# Mutating a minibinder against chemotaxis protein CheW

The target is chemotaxis protein CheW from Campylobacterota.

Target sequence: MENNRDKAVSSSKITEFMTFELGAMKYAIELPKIKEILTYPDNITTLPNTSKWVKGLINSRGEVVPILDIRIKFNTGPAVYDENTSIITVITEDKRMIGIVVDLVDDVQKLDTSMLAQVAEMGSAIPPKYLKGYVRLDNNQMLVIMDIERVVDKEELQD

Starting binder sequence: MDFEELEKMSKEELIEYLREQGIEISEDIDYEKMLKLIKGKKEILSQVFYWFGPKAALSALKEWYEEQ

A model of the two together, with the target as the first chain:
């Protein structure tokens, strides 16, 4: 077996994350889980008999994609819909697409996932079961790594 | 239950399923109209059924049925 695989395994700890904001906190999701970023549209098909954080459905390149406002679901802050308001669409392990509404999408950051600290107590509005951990940035800000599969788990949505 | 089972239901089965989900519906529904809606909104209903469950999907179906 070649030594190149040992080096490749070491470098696989570096992962790209898309960063975004909910209220006063910065969050991140692994970039490979993200399909696209959209500006919040004017036209969403609403659904009856769903929670208030279920905004409805959009058609994205021929696919019907449900849209959740996770700011409302987790009470992270006011759900203002302005020019910065964005939808992050993700592809779940079930190969389904779903979008989450966030205040603002920032940028892609490369992170060494071995630096991820466990979430014990950190003051995020989002309960720890929906988080993978956090990383402290150079300016002493926290970047909270979201467990998007838990956030959009259909069993969490079917209450 | 998934969306494919919904497409195959008889009129009586569909009415019973709606009632099981707490959705009021008349026994004298226009079954052909209802089936046409189910097939015409297949993609939307399938996604609603998957993500939000049968009650949400059937509520949407009832609303569209009553709008026409």
């Amino acid at each position: 077996m070649e030594n190149n695989r040992d080096k490749a395994v070491s470098s696989s700890k570096i992962t790209e994350f898309m960063t975004f904001e909910l209220g006063a906190m910065k969050y991140a999701i692994e970039l490979p889980k993200i399909k696209e970023i959209l500006t919040y549209p004017d036209n969403i098909t609403t659904l009856p008999n769903t929670s208030k954080w279920v905004k409805g459905l959009i058609n994205s390149r021929g696919e019907v994609v449900p849209i959740l406002d996770i700011r409302i679901k987790f009470n992270t802050g006011p759900a203002v819909y302005d020019e910065n308001t964005s939808i992050i669409t993700v592809i779940t392990e079930d190969k389904r697409m779903i979008g989450i509404v966030v205040d603002l999408v920032d940028d892609v950051q490369k992170l060494d996932t071995s630096m991820l600290a466990q979430v014990a107590e950190m003051g995020s509005a989002i309960p720890p079961k929906y988080l993978k951990g956090y990383v402290r940035l150079d300016n002493n800000q926290m970047l909270v790594i979201m467990d998007i599969e838990r956030v959009v788990d259909k069993e969490e949505l079917q209450d | 239950m998934d969306f494919e089972e919904l497409e195959k239901m008889s009129k009586e089965e569909l009415i019973e399923y709606l009632r099981e989900q707490g959705i009021e519906i008349s026994e004298d529904i226009d079954y052909e109209k209802m089936l046409k809606l189910i097939k015409g909104k297949k993609e939307i209903l399938s996604q609603v059924f998957y993500w939000f469950g049968p009650k949400a999907a059937l509520s949407a179906l009832k609303e569209w049925y009553e709008e026409q």

All structures and outcomes here are computed predictions, and none has been measured.

## Round 1: A56Y/S59V

With A56Y/S59V present, the binder's hold on the target is predicted to loosen sharply. In the parent, the best design so far, both positions lie on helix 4: A56 grazes target T50, and S59 rests against target N49. The variant cannot be placed reliably on CheW. Tyrosine may be too bulky here, or valine may suit the polar N49 poorly.

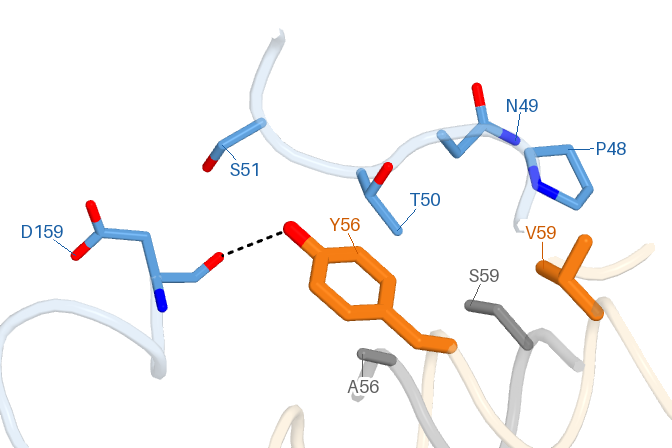
A56Y/S59V near target P48, N49 and T50, with old side chains gray, new ones orange and target residues blue. In every panel, a dashed line is a polar contact in that particular model; a bond that most other predictions lack is treated as absent in the text.

## Round 2: S46D/K55S

The change is S46D/K55S, and the modelled hold is neither tighter nor looser. On binder helix 3, S46 only brushes target R96, whereas D46 forms a salt bridge with it. Binder position 55 has no lasting contact either way. An exposed charge pair often gains little over contact with water, which may explain the result. The parent stays.

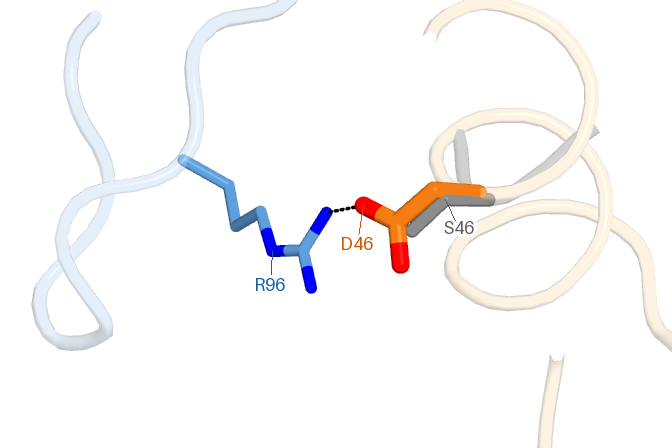
S46D beside target R96.

## Round 3: S46Y/Y50M

In a word, the prediction for S46Y/Y50M is worse, and by a wide margin. The parent's Y50 hydrogen-bonds to target D94, lies against R96 and K154, and makes a backbone hydrogen bond to Q158. The variant has no dependable binding mode. Methionine lacks both the ring and the hydroxyl, a plausible cause, although the larger side chain at binder position 46 could also interfere.

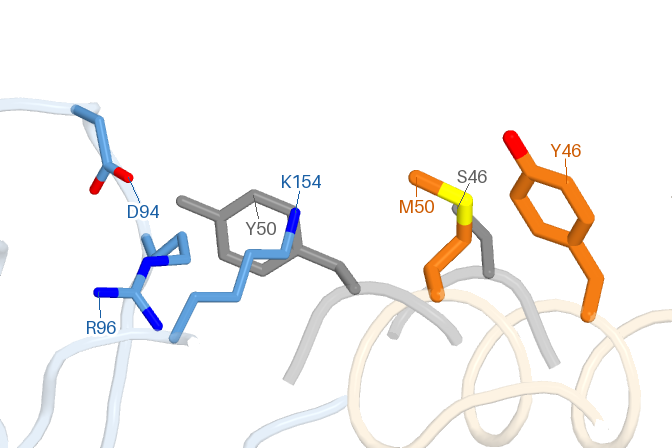
S46Y/Y50M with target D94, R96 and K154.

## Round 4: F52V/A60G

For F52V/A60G, predicted affinity falls steeply relative to the parent. Binder F52, on helix 3, nestles among target L47, V54, P66, L68 and L157, while binder A60 meets target P48. No convincing complex emerges for the variant. Valine probably underfills this hydrophobic patch, and glycine may weaken helix 4, but their effects cannot be separated.

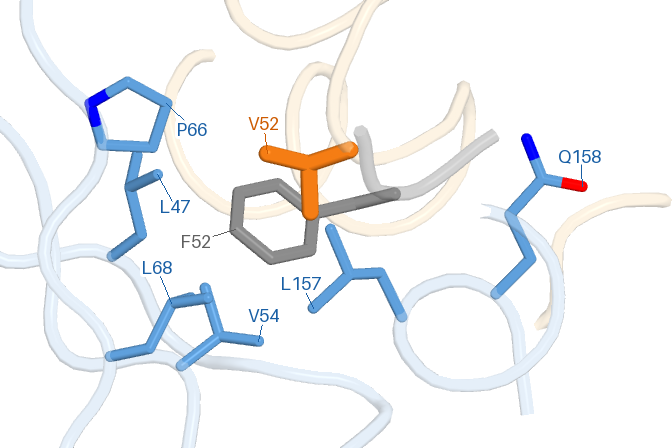
F52V among target L47, V54, P66, L68 and L157.

## Round 5: I44E

Per the model, binding moves upward after I44E. On binder helix 3, I44 lies against target L57 and V64, and glutamate keeps both partners. Its methylene groups may preserve the packing while its charged tip reaches water, though the contacts alone do not explain the gain. I44E is carried forward.

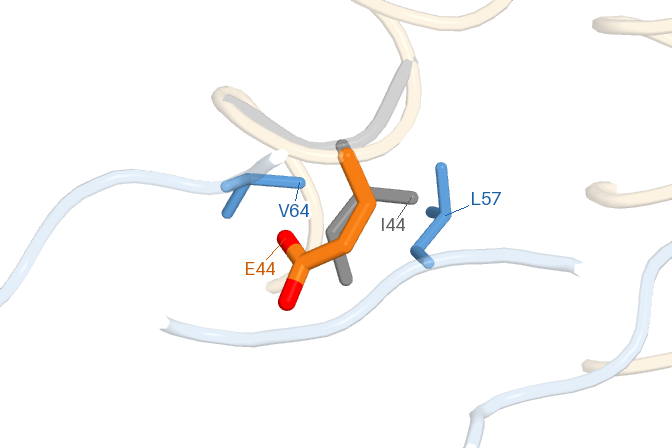
I44E against target L57 and V64.

## Round 6: F52E/E63I

With F52E/E63I, computed binding deteriorates severely relative to the new parent. Binder F52 normally occupies the hydrophobic patch, and E63 on helix 4 leans on target P48. The variant's position on CheW is uncertain. Burying a carboxylate among nonpolar side chains would be costly, which makes F52E the likelier culprit, without clearing E63I.

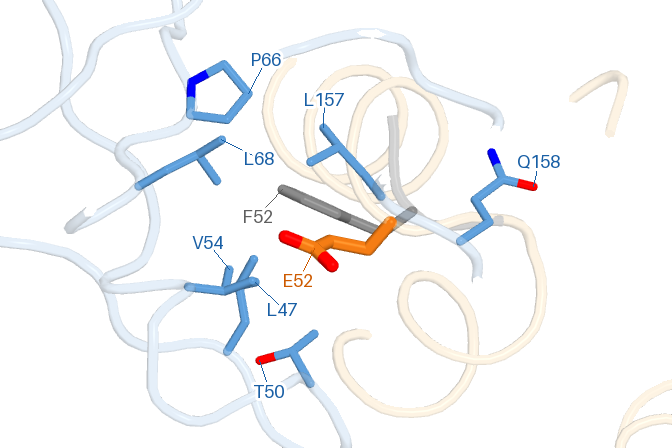
F52E, laid onto the parent's pose, near target L47, V54, P66, L68 and L157.

## Round 7: E43Y/A60I

Provided E43Y/A60I is present, the binder's hold is expected to loosen. Binder position 43 touches target V64 as either residue. I60 keeps alanine's contact with target P48 and also reaches target L47, but binder F52 loses its own contact with L47. The larger isoleucine may be crowding the phenylalanine, though E43Y could contribute too.

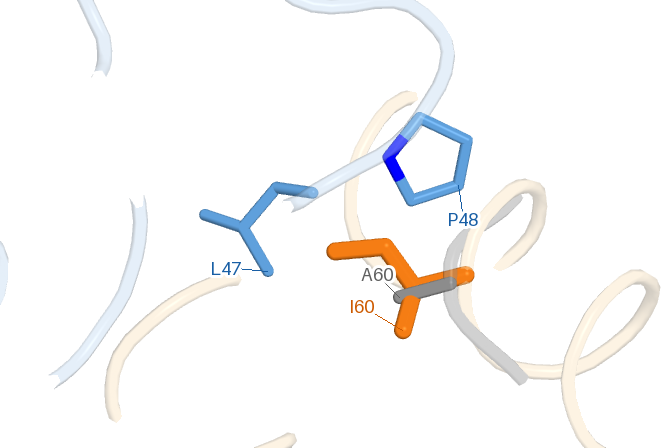
A60I beside target L47 and P48.

## Round 8: L37V/Q47T

The change is L37V/Q47T, and the predicted hold is tighter. Both positions are on binder helix 3, where residue 37 has no stable target contact before or after. Q47 touches target V64, while T47 touches both V64 and P66. A short, branched side chain with a methyl group plausibly fits this nonpolar surface better, but an indirect effect of L37V remains possible. Both mutations join the parent.

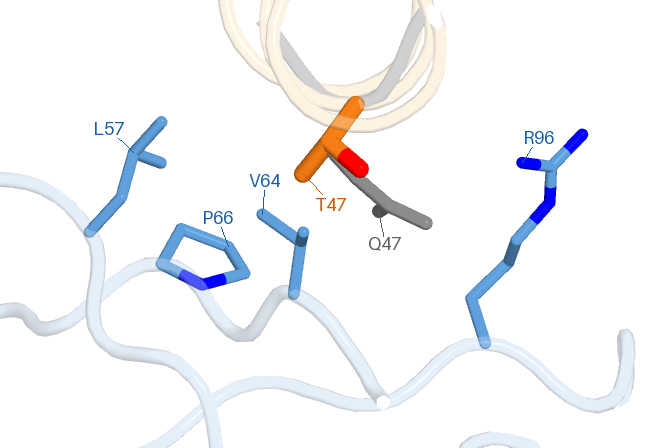
Q47T with target L57, V64, P66 and R96.

## Round 9: E44Q/Y50Q

Summed up in a word, the forecast for E44Q/Y50Q is worse. Binder Q44 still meets target L57 and V64. Q50 retains the backbone hydrogen bond to target Q158 but gives up tyrosine's contacts with D94, R96 and K154. Binder E43 also slips off target V64. The losses point toward position 50, although removing the charge at 44 may matter as well.

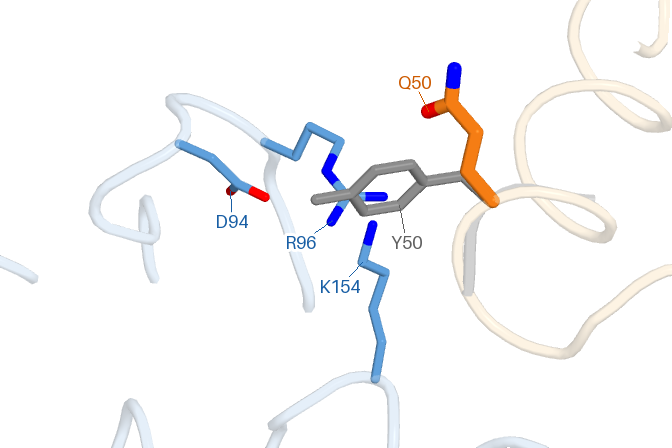
Y50Q near target D94, R96 and K154.

## Round 10: Y50R

For Y50R, modelled affinity falls far below the parent's. Arginine loses the hydrogen bonds to target D94 and Q158 and only skims R96, K154 and Q158. Binder W51 also loses target K154, and binder E43 loses target V64. This single mutation isolates the importance of Y50. A positive charge is probably unwelcome beside the target's R96 and K154, despite the nearby D94.

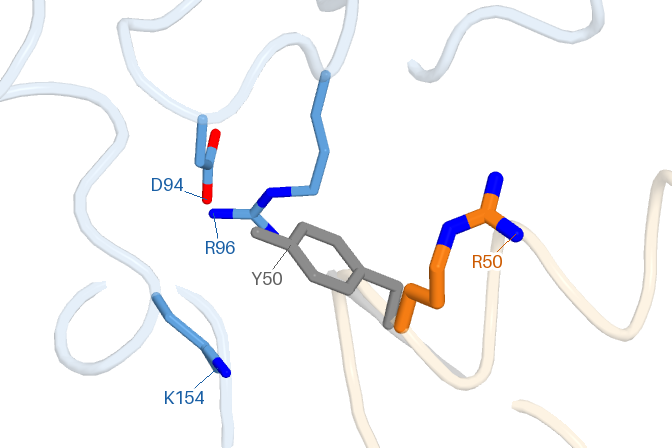
Y50R with target D94, R96 and K154.

## Round 11: L18M/E67Q

Per the model, binding after L18M/E67Q moves neither up nor down. Binder positions 18, on helix 2, and 67, on helix 4, make no persistent contact with CheW in either design. Little effect is unsurprising for conservative mutations outside the interface, and the parent is retained.

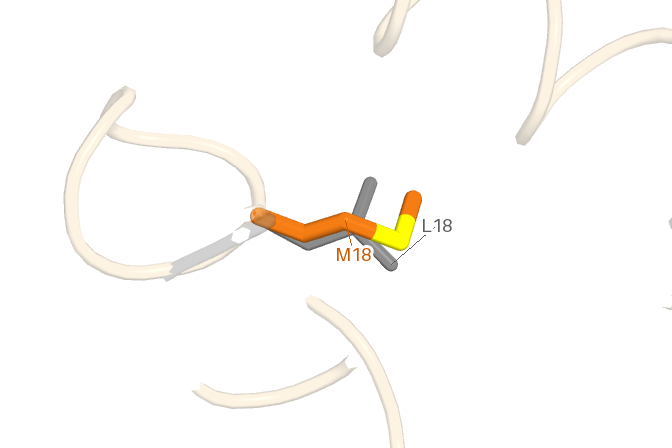
L18M, with no target residue close enough to draw.

## Round 12: Y17A/E67Q

With Y17A/E67Q, predicted binding improves over the parent. Neither binder position 17, on helix 2, nor 67 engages the target before or after, and binder E43 eases away from target V64, so the contacts do not explain the gain. E67Q brought no benefit alongside L18M, which hints at an indirect role for Y17A, but neither is tested alone. Both are carried forward.

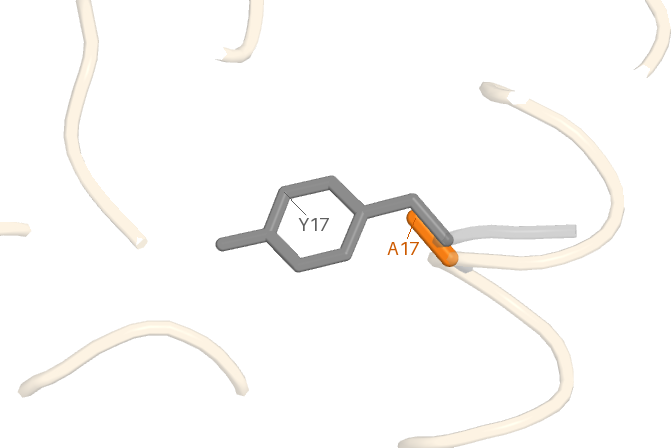
Y17A, with no target residue near enough to show.

## Round 13: E43D/A56T

With E43D/A56T present, the binder's grip is expected to stay about the same. D43, like E43, only grazes target V64, and T56 lightly brushes the target loop from L47 to T50. Binder A60 gains contact with target P48 while binder S59 loses its packing against N49, changes that may offset each other. The parent stays.

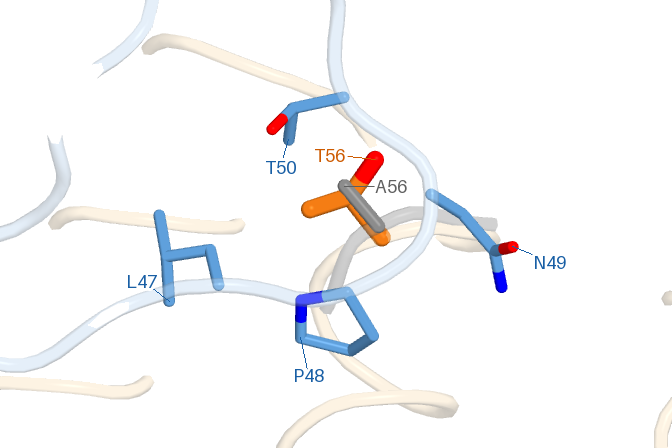
A56T beside target L47, P48, N49 and T50.

## Round 14: L6I/E43D

The change is L6I/E43D, and the computed hold is essentially unaltered. Position 6, on binder helix 1, has no regular target partner as either residue, and binder position 43 remains at the fringe of target V64. Both mutations preserve the side chain's chemical character, and neither is kept.

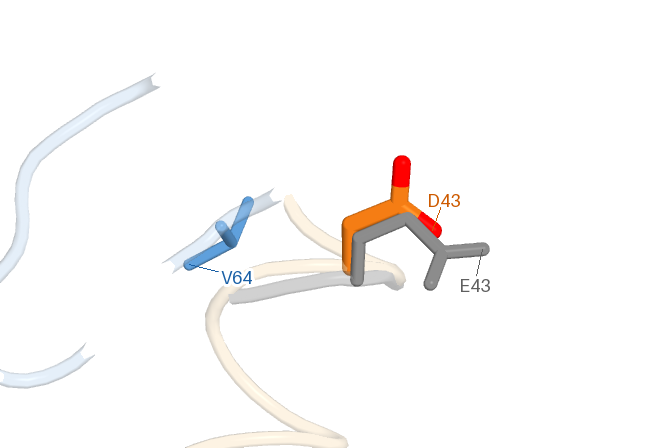
E43D near target V64.

## Round 15: K42R/S46E

For K42R/S46E, predicted affinity stays level with the parent's. Neither of these binder helix 3 positions holds a lasting target contact before or after. E46 does not reproduce the salt bridge that D46 made with target R96, and neither acidic variant shows an advantage. The parent is unchanged.

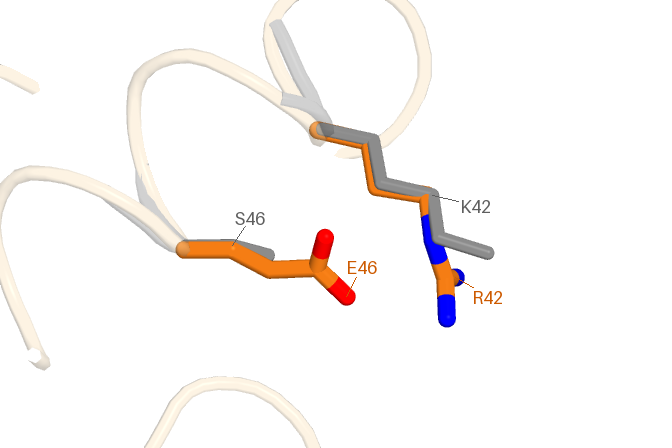
K42R/S46E, with no target residue within drawing range.

## Round 16: Y50K

The short verdict on Y50K is much worse predicted binding. Lysine still lies against target R96 but loses K154 and the hydrogen bonds to D94 and Q158. Binder W51 again loses target K154. As with arginine, a flexible, positive side chain seems a poor substitute for a neutral ring at this basic site.

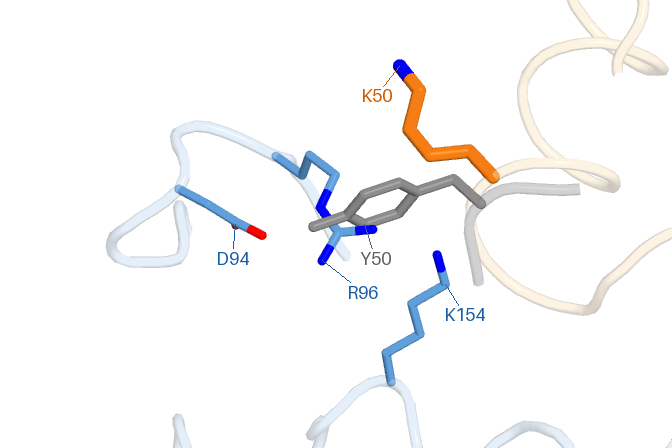
Y50K beside target D94, R96 and K154.

## The resulting design

The best design carries Y17A/L37V/I44E/Q47T/E67Q, from rounds 5, 8 and 12. It is predicted to bind far better than the starting design, with a confidently modelled interface.

Final binder sequence: MDFEELEKMSKEELIEALREQGIEISEDIDYEKMLKVIKGKKEELSTVFYWFGPKAALSALKEWYEQQ

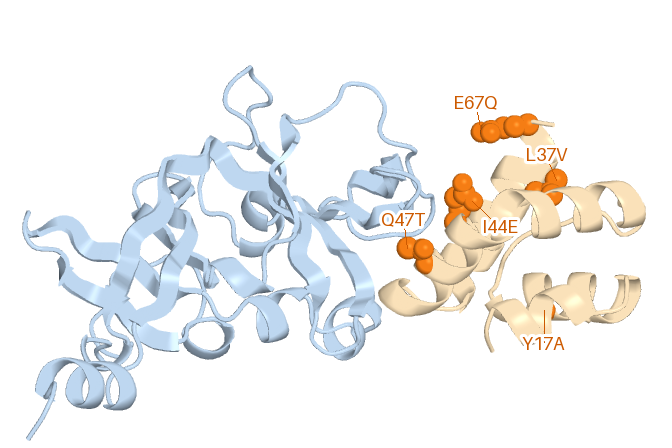
The whole final complex, with the target pale blue, the binder pale orange and side chains that differ from the start as orange spheres.

## What CheW wants from a binder

The predictions favor an aromatic core on binder helix 3. Y50 offers a hydrogen bond to target D94 and a ring to R96 and K154. W51, never mutated here, contacts target P66, R96, I98, V152, K154 and L157. F52 fills the target's hydrophobic patch of L47, V54, P66, L68 and L157.

Around this core, the favored design has glutamate at 44 against target L57 and V64, a compact threonine at 47 against V64 and P66, and a nonpolar valine at 48 against L47 and L57. On binder helix 4, S59 hydrogen-bonds to target N49, E63 meets target P48, and W64 meets target L47. Small residues appear safest at binder positions 56 and 60.

The clearest thing to avoid is a positive charge at binder position 50. The predictions also disfavor methionine or glutamine there, a small or charged residue at 52, and bulky residues at 56 or 60, though these lessons come from paired mutations. An added salt bridge to target R96 brings no evident benefit in the model.